A minibinder for a putative two-component sensor histidine kinase from Rhodocyclales

The target is a putative bacterial two-component sensor histidine kinase from Rhodocyclales, or possibly one domain of it.

Target sequence: MRILVIDDDVDGADALAALLTQSGHDVEVAYEGSQALGLSFAAEAAIVDLTMPAMDGFEVARRLRQAYGASLRLIAFSGHDDDVTKRRVKVDFDGYLRKPASLADIYKALQR

Starting minibinder: MRFRIKLLASYDNGDPVLLLRVVRIRDGDRVSFLVFVSSKDDNEEQILEKAKELLKQRYGDAEVVPE

A model of the two together, with the target as the first chain:
Amino acid sequence: MRILVIDDDVDGADALAALLTQSGHDVEVAYEGSQALGLSFAAEAAIVDLTMPAMDGFEVARRLRQAYGASLRLIAFSGHDDDVTKRRVKVDFDGYLRKPASLADIYKALQR
Amino acid sequence: MRFRIKLLASYDNGDPVLLLRVVRIRDGDRVSFLVFVSSKDDNEEQILEKAKELLKQRYGDAEVVPE
């Protein structure tokens, strides 16, 4: 699967990308929203960190949806667990992962 | 050859006693990753010692230091 990982935590993004690559996926990493939106990568799924200080992860997701349409599976990845965040995620995303996530949770989120 | 290593993340993979560890290896400008399992009870120093042993098995007399 072609997967885009978007997270300003360089170590976390690189670790997730390394793990998914070892699982047989094609992975691209963006450390900020503008980088993600500028990539020529036909992503089938995007894992988007919501806690990026420089760019709103919800705005990134909306722009990716606009560019890819229904073909892209959008997954929110967040340390926040409050009801407001969960409700906003349901509007813009197809899935939700709470940090820290298990491998089983990550793989389940990637499946349709 | 001199590798700089850093523990980036650990993941639960369903095993009751083991975690999956992701360690970055830096050799100058080259970056690679080790993915291996170790005990949930291991602290960072113990995890990095296991990464060091794996690298020495592959590359021999490599100098391996934490970042």

All structures and binding effects here are model predictions, and experiments might show something different.

The first candidate, Lys6Gly + Leu8His + Asp12Glu + Arg24Lys, is predicted to bind far worse than the starting design, which remains the template. In that design, the binder's first strand offers Lys6 for a salt bridge with target Asp11, and Leu8 to lie against target Asp11, Asp14 and Ala15. Binder Asp12, in a loop, touches target Ser102 and forms a backbone-to-backbone hydrogen bond with target Leu103, while binder Arg24 only grazes target Asp11. The candidate has no reliable bound arrangement, so its new contacts are unknown. Glycine cannot make the salt bridge, but no single mutation can be blamed.

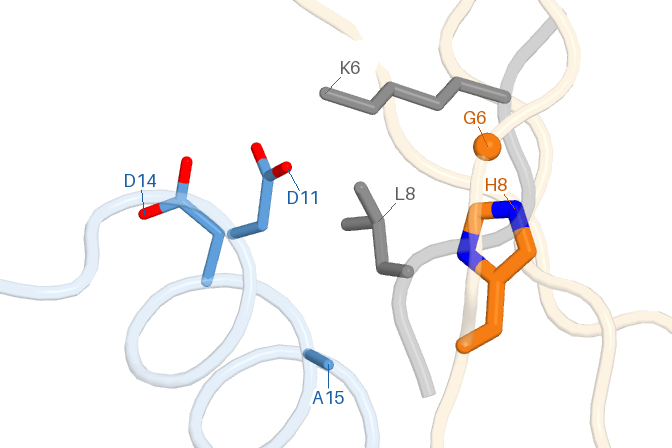
Leu8His and Lys6Gly are overlaid on the template's pose near target Asp11, Asp14 and Ala15, with old side chains gray, new ones orange and target residues blue. In every panel, a dashed line is a polar contact in that particular model; a bond that most other predictions lack is treated as absent in the text.

Lys6Gln alone is strongly disfavored by the calculation. Glutamine is long and polar but neutral, so it cannot replace the charge pairing with target Asp11, and the binder no longer docks convincingly. The positive charge at this position probably matters.

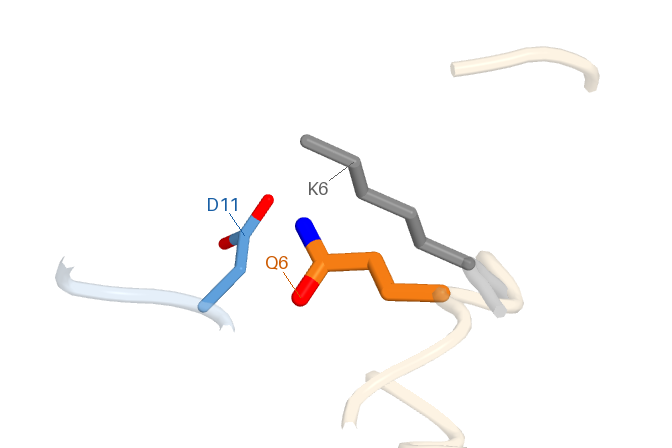
Lys6Gln is overlaid on the template's pose beside target Asp11.

Leu8Asp comes out far behind in the prediction, with no dependable pose. Leucine covers target Ala15 and the neighboring Asp11 and Asp14. Aspartate offers less nonpolar surface and would bring a negative charge close to both target carboxylates, a plausible reason for the loss.

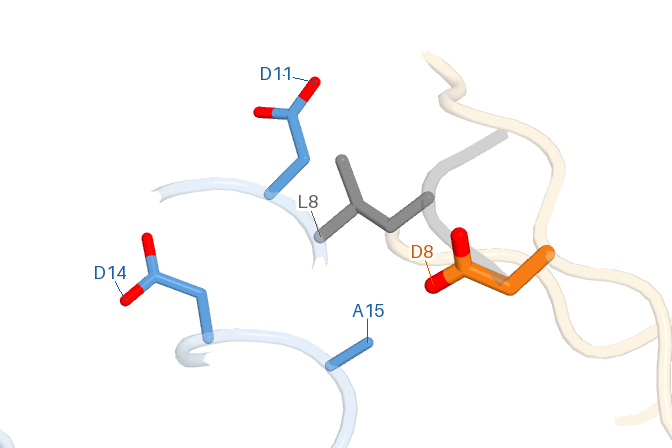
Leu8Asp is overlaid on the template's pose near target Asp11, Asp14 and Ala15.

Tyr11Phe + Lys50Val is expected to be a much weaker binder. On the first strand, binder Tyr11 rests against target Leu19, Leu103 and Ile106 and hydrogen-bonds to the backbone of target Leu16. Phenylalanine keeps the ring but lacks the hydroxyl, which may be why the placement becomes uncertain. Binder Lys50 has no lasting contact with the target, though valine there could unsettle the binder's own helix.

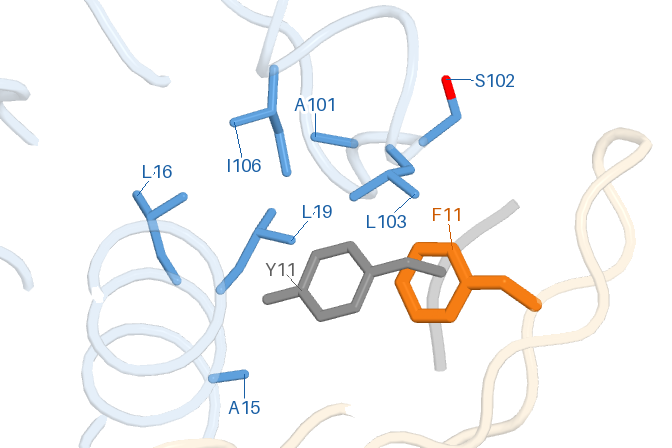
Tyr11Phe is shown among target residues including Leu16, Leu19, Leu103 and Ile106.

The prediction puts Asp12Ser + Val22Met + Phe33Gln + Val35Gly far behind the template. Besides altering the loop beside target Ser102 and Leu103, it changes a nonpolar patch on the second and third strands, where binder Val22, Phe33 and Val35 meet target Ala15, Ala18 and Gln22, respectively. No trustworthy complex emerges. Glutamine and glycine would thin this patch, and glycine is a poor strand former, but the effects cannot be separated.

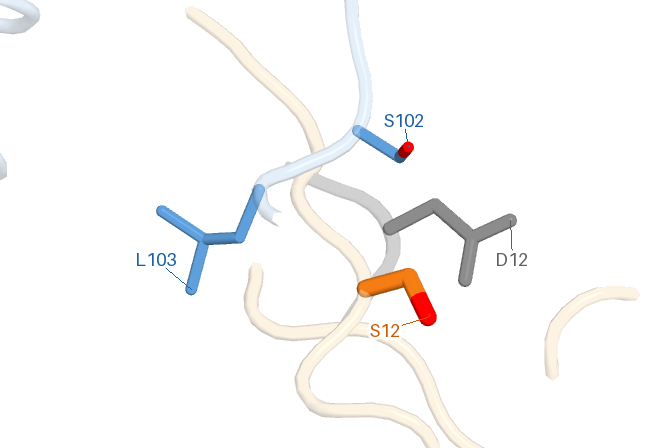
Asp12Ser is shown beside target Ser102 and Leu103.

Lys6Arg + Arg24Gln is predicted to be very harmful, leaving the bound position unresolved. Arginine preserves the charge facing target Asp11 from position 6, so that charge alone is not enough. Its broader tip may fit poorly, or Arg24 on the second strand may contribute more than its faint contact with that aspartate suggests.

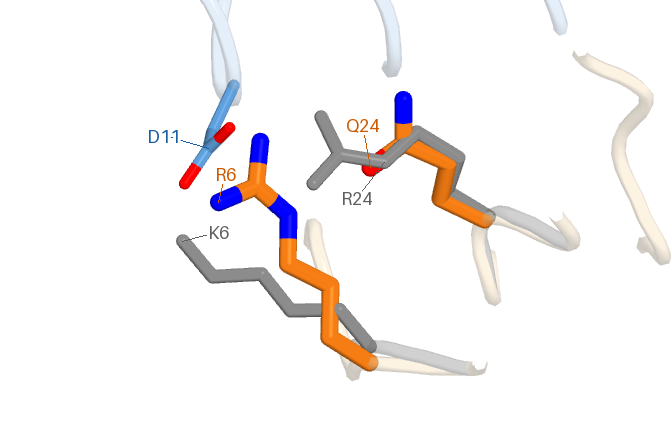
Lys6Arg and Arg24Gln are overlaid on the template's pose near target Asp11.

With Lys6Ala + Leu8Ala + Tyr11Leu + Asn13Gln, predicted binding falls sharply, and no credible pose remains. The alanines remove the charge and much of the surface facing target Asp11, Asp14 and Ala15, and leucine cannot make tyrosine's hydrogen bond. Binder Asn13, a loop residue touching target Leu103, is also lengthened. With the first strand so stripped, little can be learned about that last mutation.

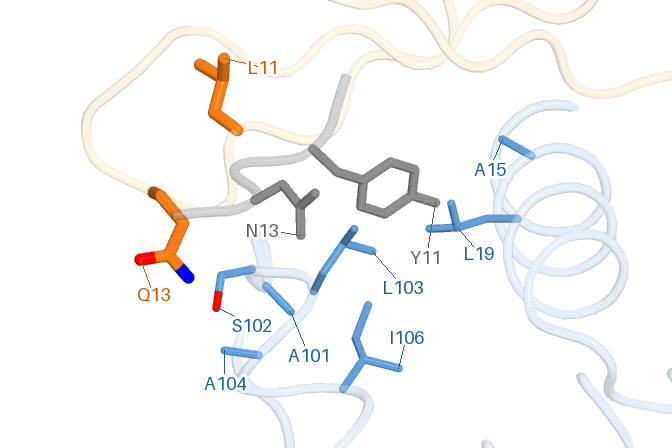
Tyr11Leu and Asn13Gln are overlaid on the template's pose near target residues including Leu19, Leu103 and Ile106.

The calculation heavily disfavors Asn13Trp + Phe33Asn and cannot place it with any certainty. Tryptophan might be too bulky beside target Leu103, while asparagine would replace the ring over target Ala18 with a small polar group. Either could account for the result.

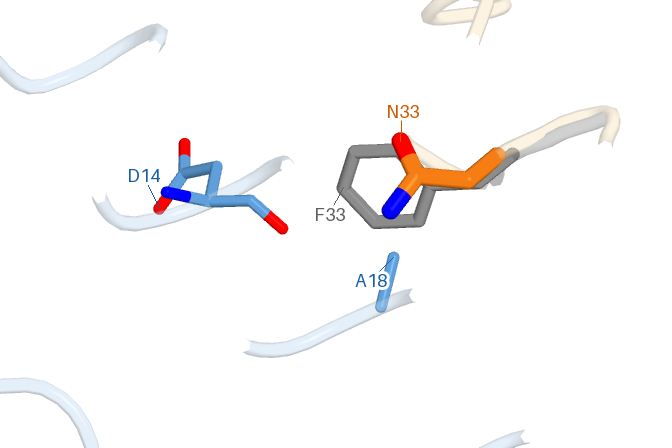
Phe33Asn is overlaid on the template's pose near target Asp14 and Ala18.

Leu8Lys + Tyr11Phe + Asn13Val + Val22Ile is predicted to bind much worse, and its docking is unresolved. Lysine might seem suited to the target aspartates, but it displaces the leucine covering target Ala15, and isoleucine adds bulk by that same alanine. Valine changes the surface offered to target Leu103. The tyrosine hydroxyl is again missing, which supports its importance without isolating it. The starting design is still the template.

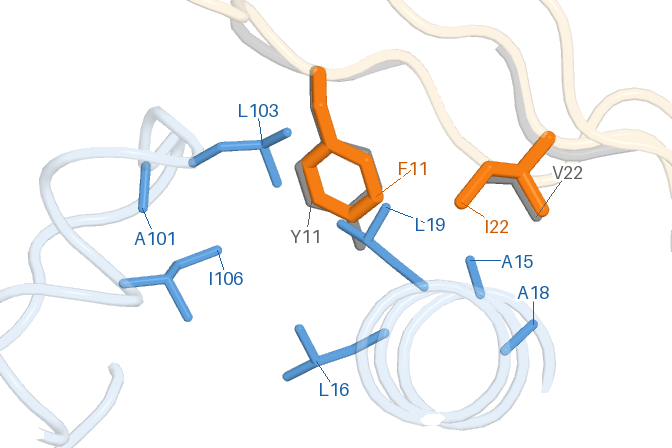
Tyr11Phe and Val22Ile are overlaid on the template's pose near target residues including Ala15, Leu16 and Leu19.

Asp27Tyr is predicted to be helpful and becomes the new template. Neither residue at this second-strand position keeps contact with the target, but binder Arg24 gains a salt bridge with target Asp14. Removing a nearby negative charge may free the arginine to face the target, or tyrosine may steady the strand. Any such benefit would be indirect.

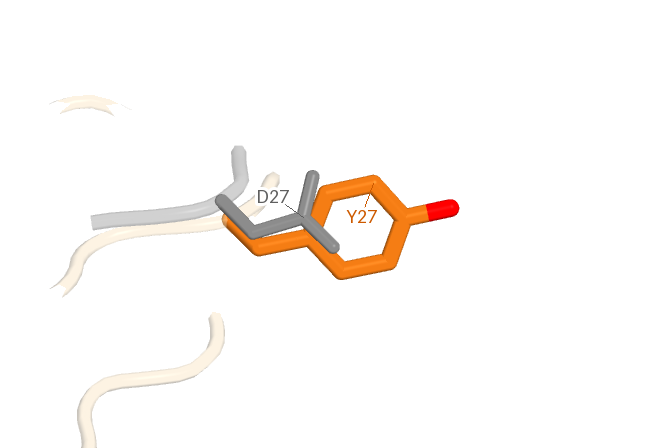
Asp27Tyr is shown, with no target residue close enough to be drawn.

Val31Thr comes out behind this template in the prediction and is dropped. Valine and threonine have similar shapes, and neither engages the target from this spot on the third strand. The contacts do not explain the loss.

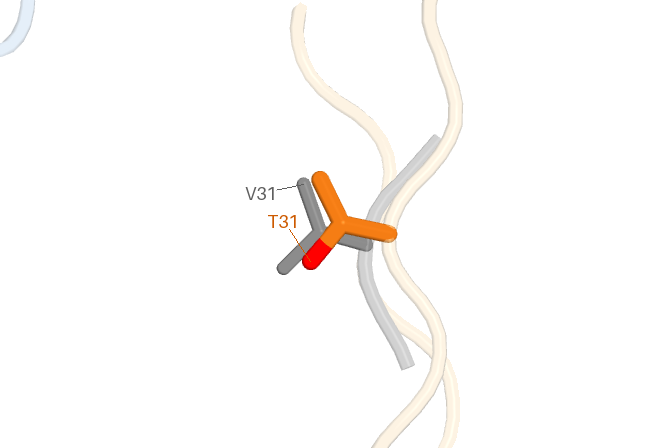
Val31Thr is shown, with no target residue within drawing range.

Ile5Ala is expected to be a weaker binder and is also set aside. Neither side chain holds a contact with the target. Because position 5 adjoins Lys6 on the first strand, shrinking it might loosen the fold that supports the salt bridge.

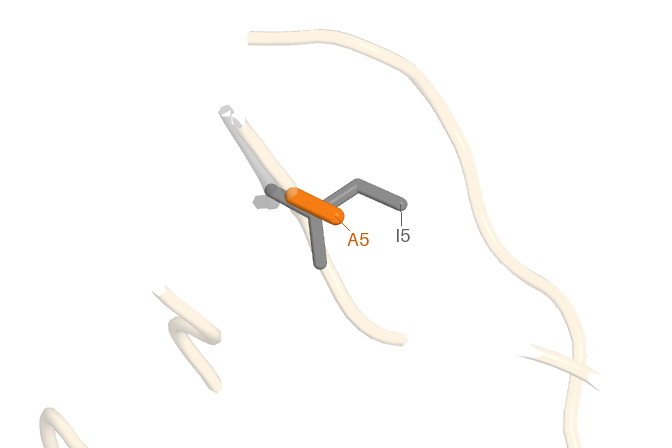
Ile5Ala is shown, with no target residue near enough to appear.

The calculation favors Asn13Phe + Asp29Ser + Glu44Val + Ile47Val, and all four mutations enter the template. Only position 13 touches the target, meeting Leu103 both before and after. A phenyl ring is a more natural partner for leucine than a polar amide is. However, the loop mutation at 29 and the helix mutations at 44 and 47 could also contribute, not least by removing negative charge from a binder that faces an acidic patch.

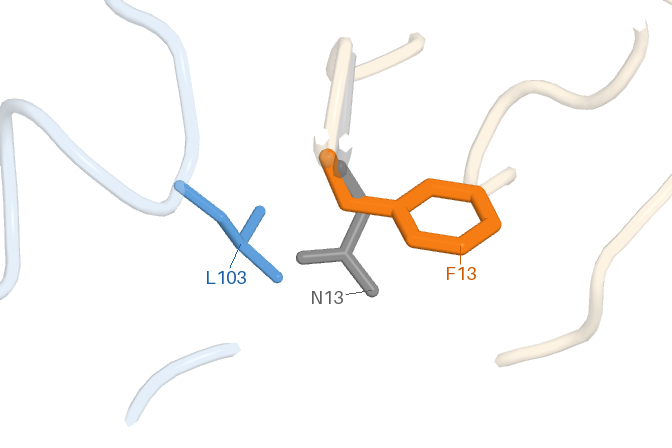
Asn13Phe is shown beside target Leu103.

Phe33Tyr is predicted to be harmful, so the template keeps phenylalanine. That ring now lies against both target Asp14 and Ala18, whereas tyrosine retains only the Ala18 contact. Binder Arg24 also loses its salt bridge with target Asp14, although binder Leu20 gains contact with target Leu19. The added hydroxyl seems to disturb the arrangement around the aspartate.

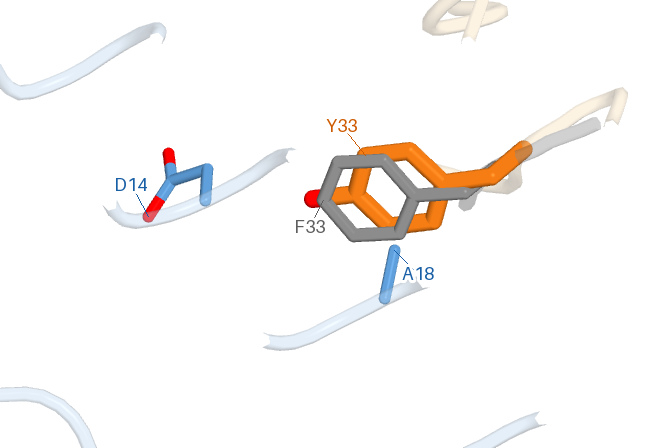
Phe33Tyr is shown near target Asp14 and Ala18.

Leu8Phe + Val22Tyr + Arg24Tyr + Val35Ile falls far behind in the prediction, has no well-defined pose, and is discarded. It removes the arginine that pairs with target Asp11 and Asp14, puts rings at positions 8 and 22, both facing target Ala15, and enlarges the residue against target Gln22. Crowding and lost charge are both plausible causes.

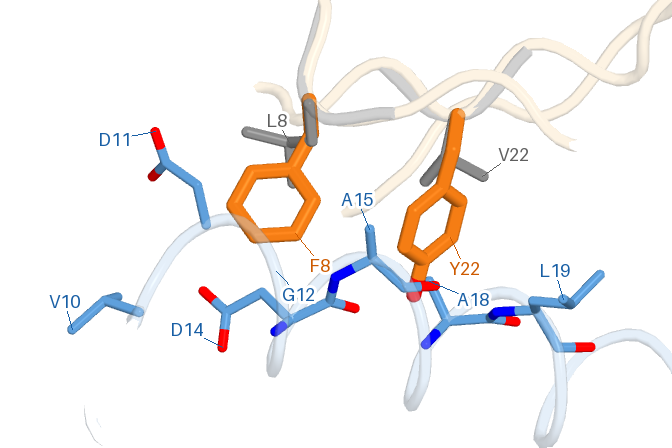
Leu8Phe and Val22Tyr are overlaid on the template's pose near target residues including Asp11, Asp14 and Ala15.

Leu20Ile + Gln57Glu is predicted to bind better and is carried forward. On the second strand, the template's Leu20 touches target Leu103, whereas isoleucine meets target Leu19. Its branching near the backbone suits a strand and may improve the fit. Position 57, in the binder's helix, stays clear of the target, but its share of the gain is unknown.

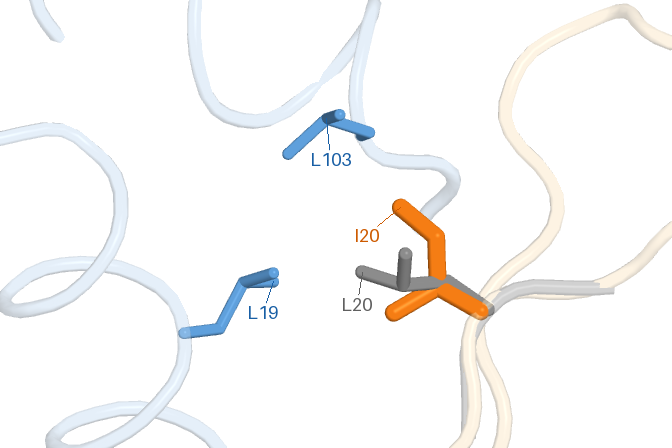
Leu20Ile is shown near target Leu19 and Leu103.

This last candidate is the best overall. It carries Asn13Phe + Leu20Ile + Asp27Tyr + Asp29Ser + Glu44Val + Ile47Val + Gln57Glu and is predicted to bind far better than the starting design, with a confidently modelled interface.

Final minibinder: MRFRIKLLASYDFGDPVLLIRVVRIRYGSRVSFLVFVSSKDDNVEQVLEKAKELLKERYGDAEVVPE

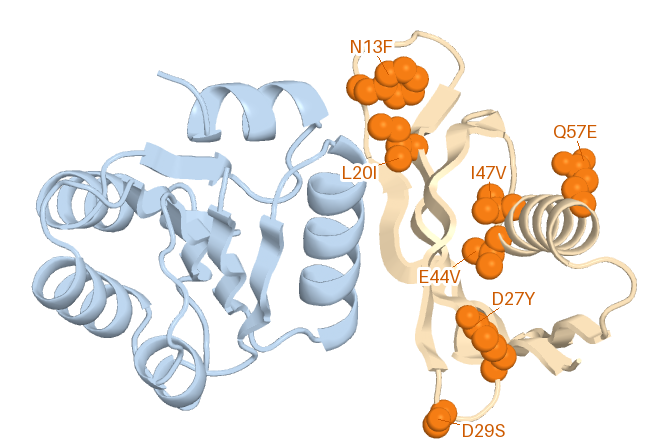
The final complex is shown with the target pale blue, the binder pale orange, and side chains that differ from the start as orange spheres.

The predictions favor a binder that brings positive charge to the target's acidic patch and closely fitted nonpolar groups to the surface beside it. Binder Lys6 and Arg24 both pair with target Asp11 in the final complex, where the arginine's earlier bridge to target Asp14 is no longer evident. Binder Leu8 and Val22 cover target Ala15, Phe33 lies against target Asp14 and Ala18, and Val35 meets target Ala18 and Gln22. Binder Tyr11 supplies a ring for target Ala15, Leu19 and Ile106 and a hydrogen bond to the backbone of target Leu16. The backbone of binder Asp12 bonds to target Leu103, while Phe13 and Ile20 offer nonpolar surface to target Leu103 and Leu19, respectively, though each arrived alongside other mutations.

The clearest things to avoid, according to the predictions, are a neutral residue in place of Lys6, an acid at position 8 and an added hydroxyl at position 33. Replacing Tyr11 or enlarging the residues over target Ala15 is also disfavored, but was tested only in combinations. Away from the interface, the calculation prefers to keep binder Ile5 and Val31 and to have tyrosine rather than aspartate at position 27.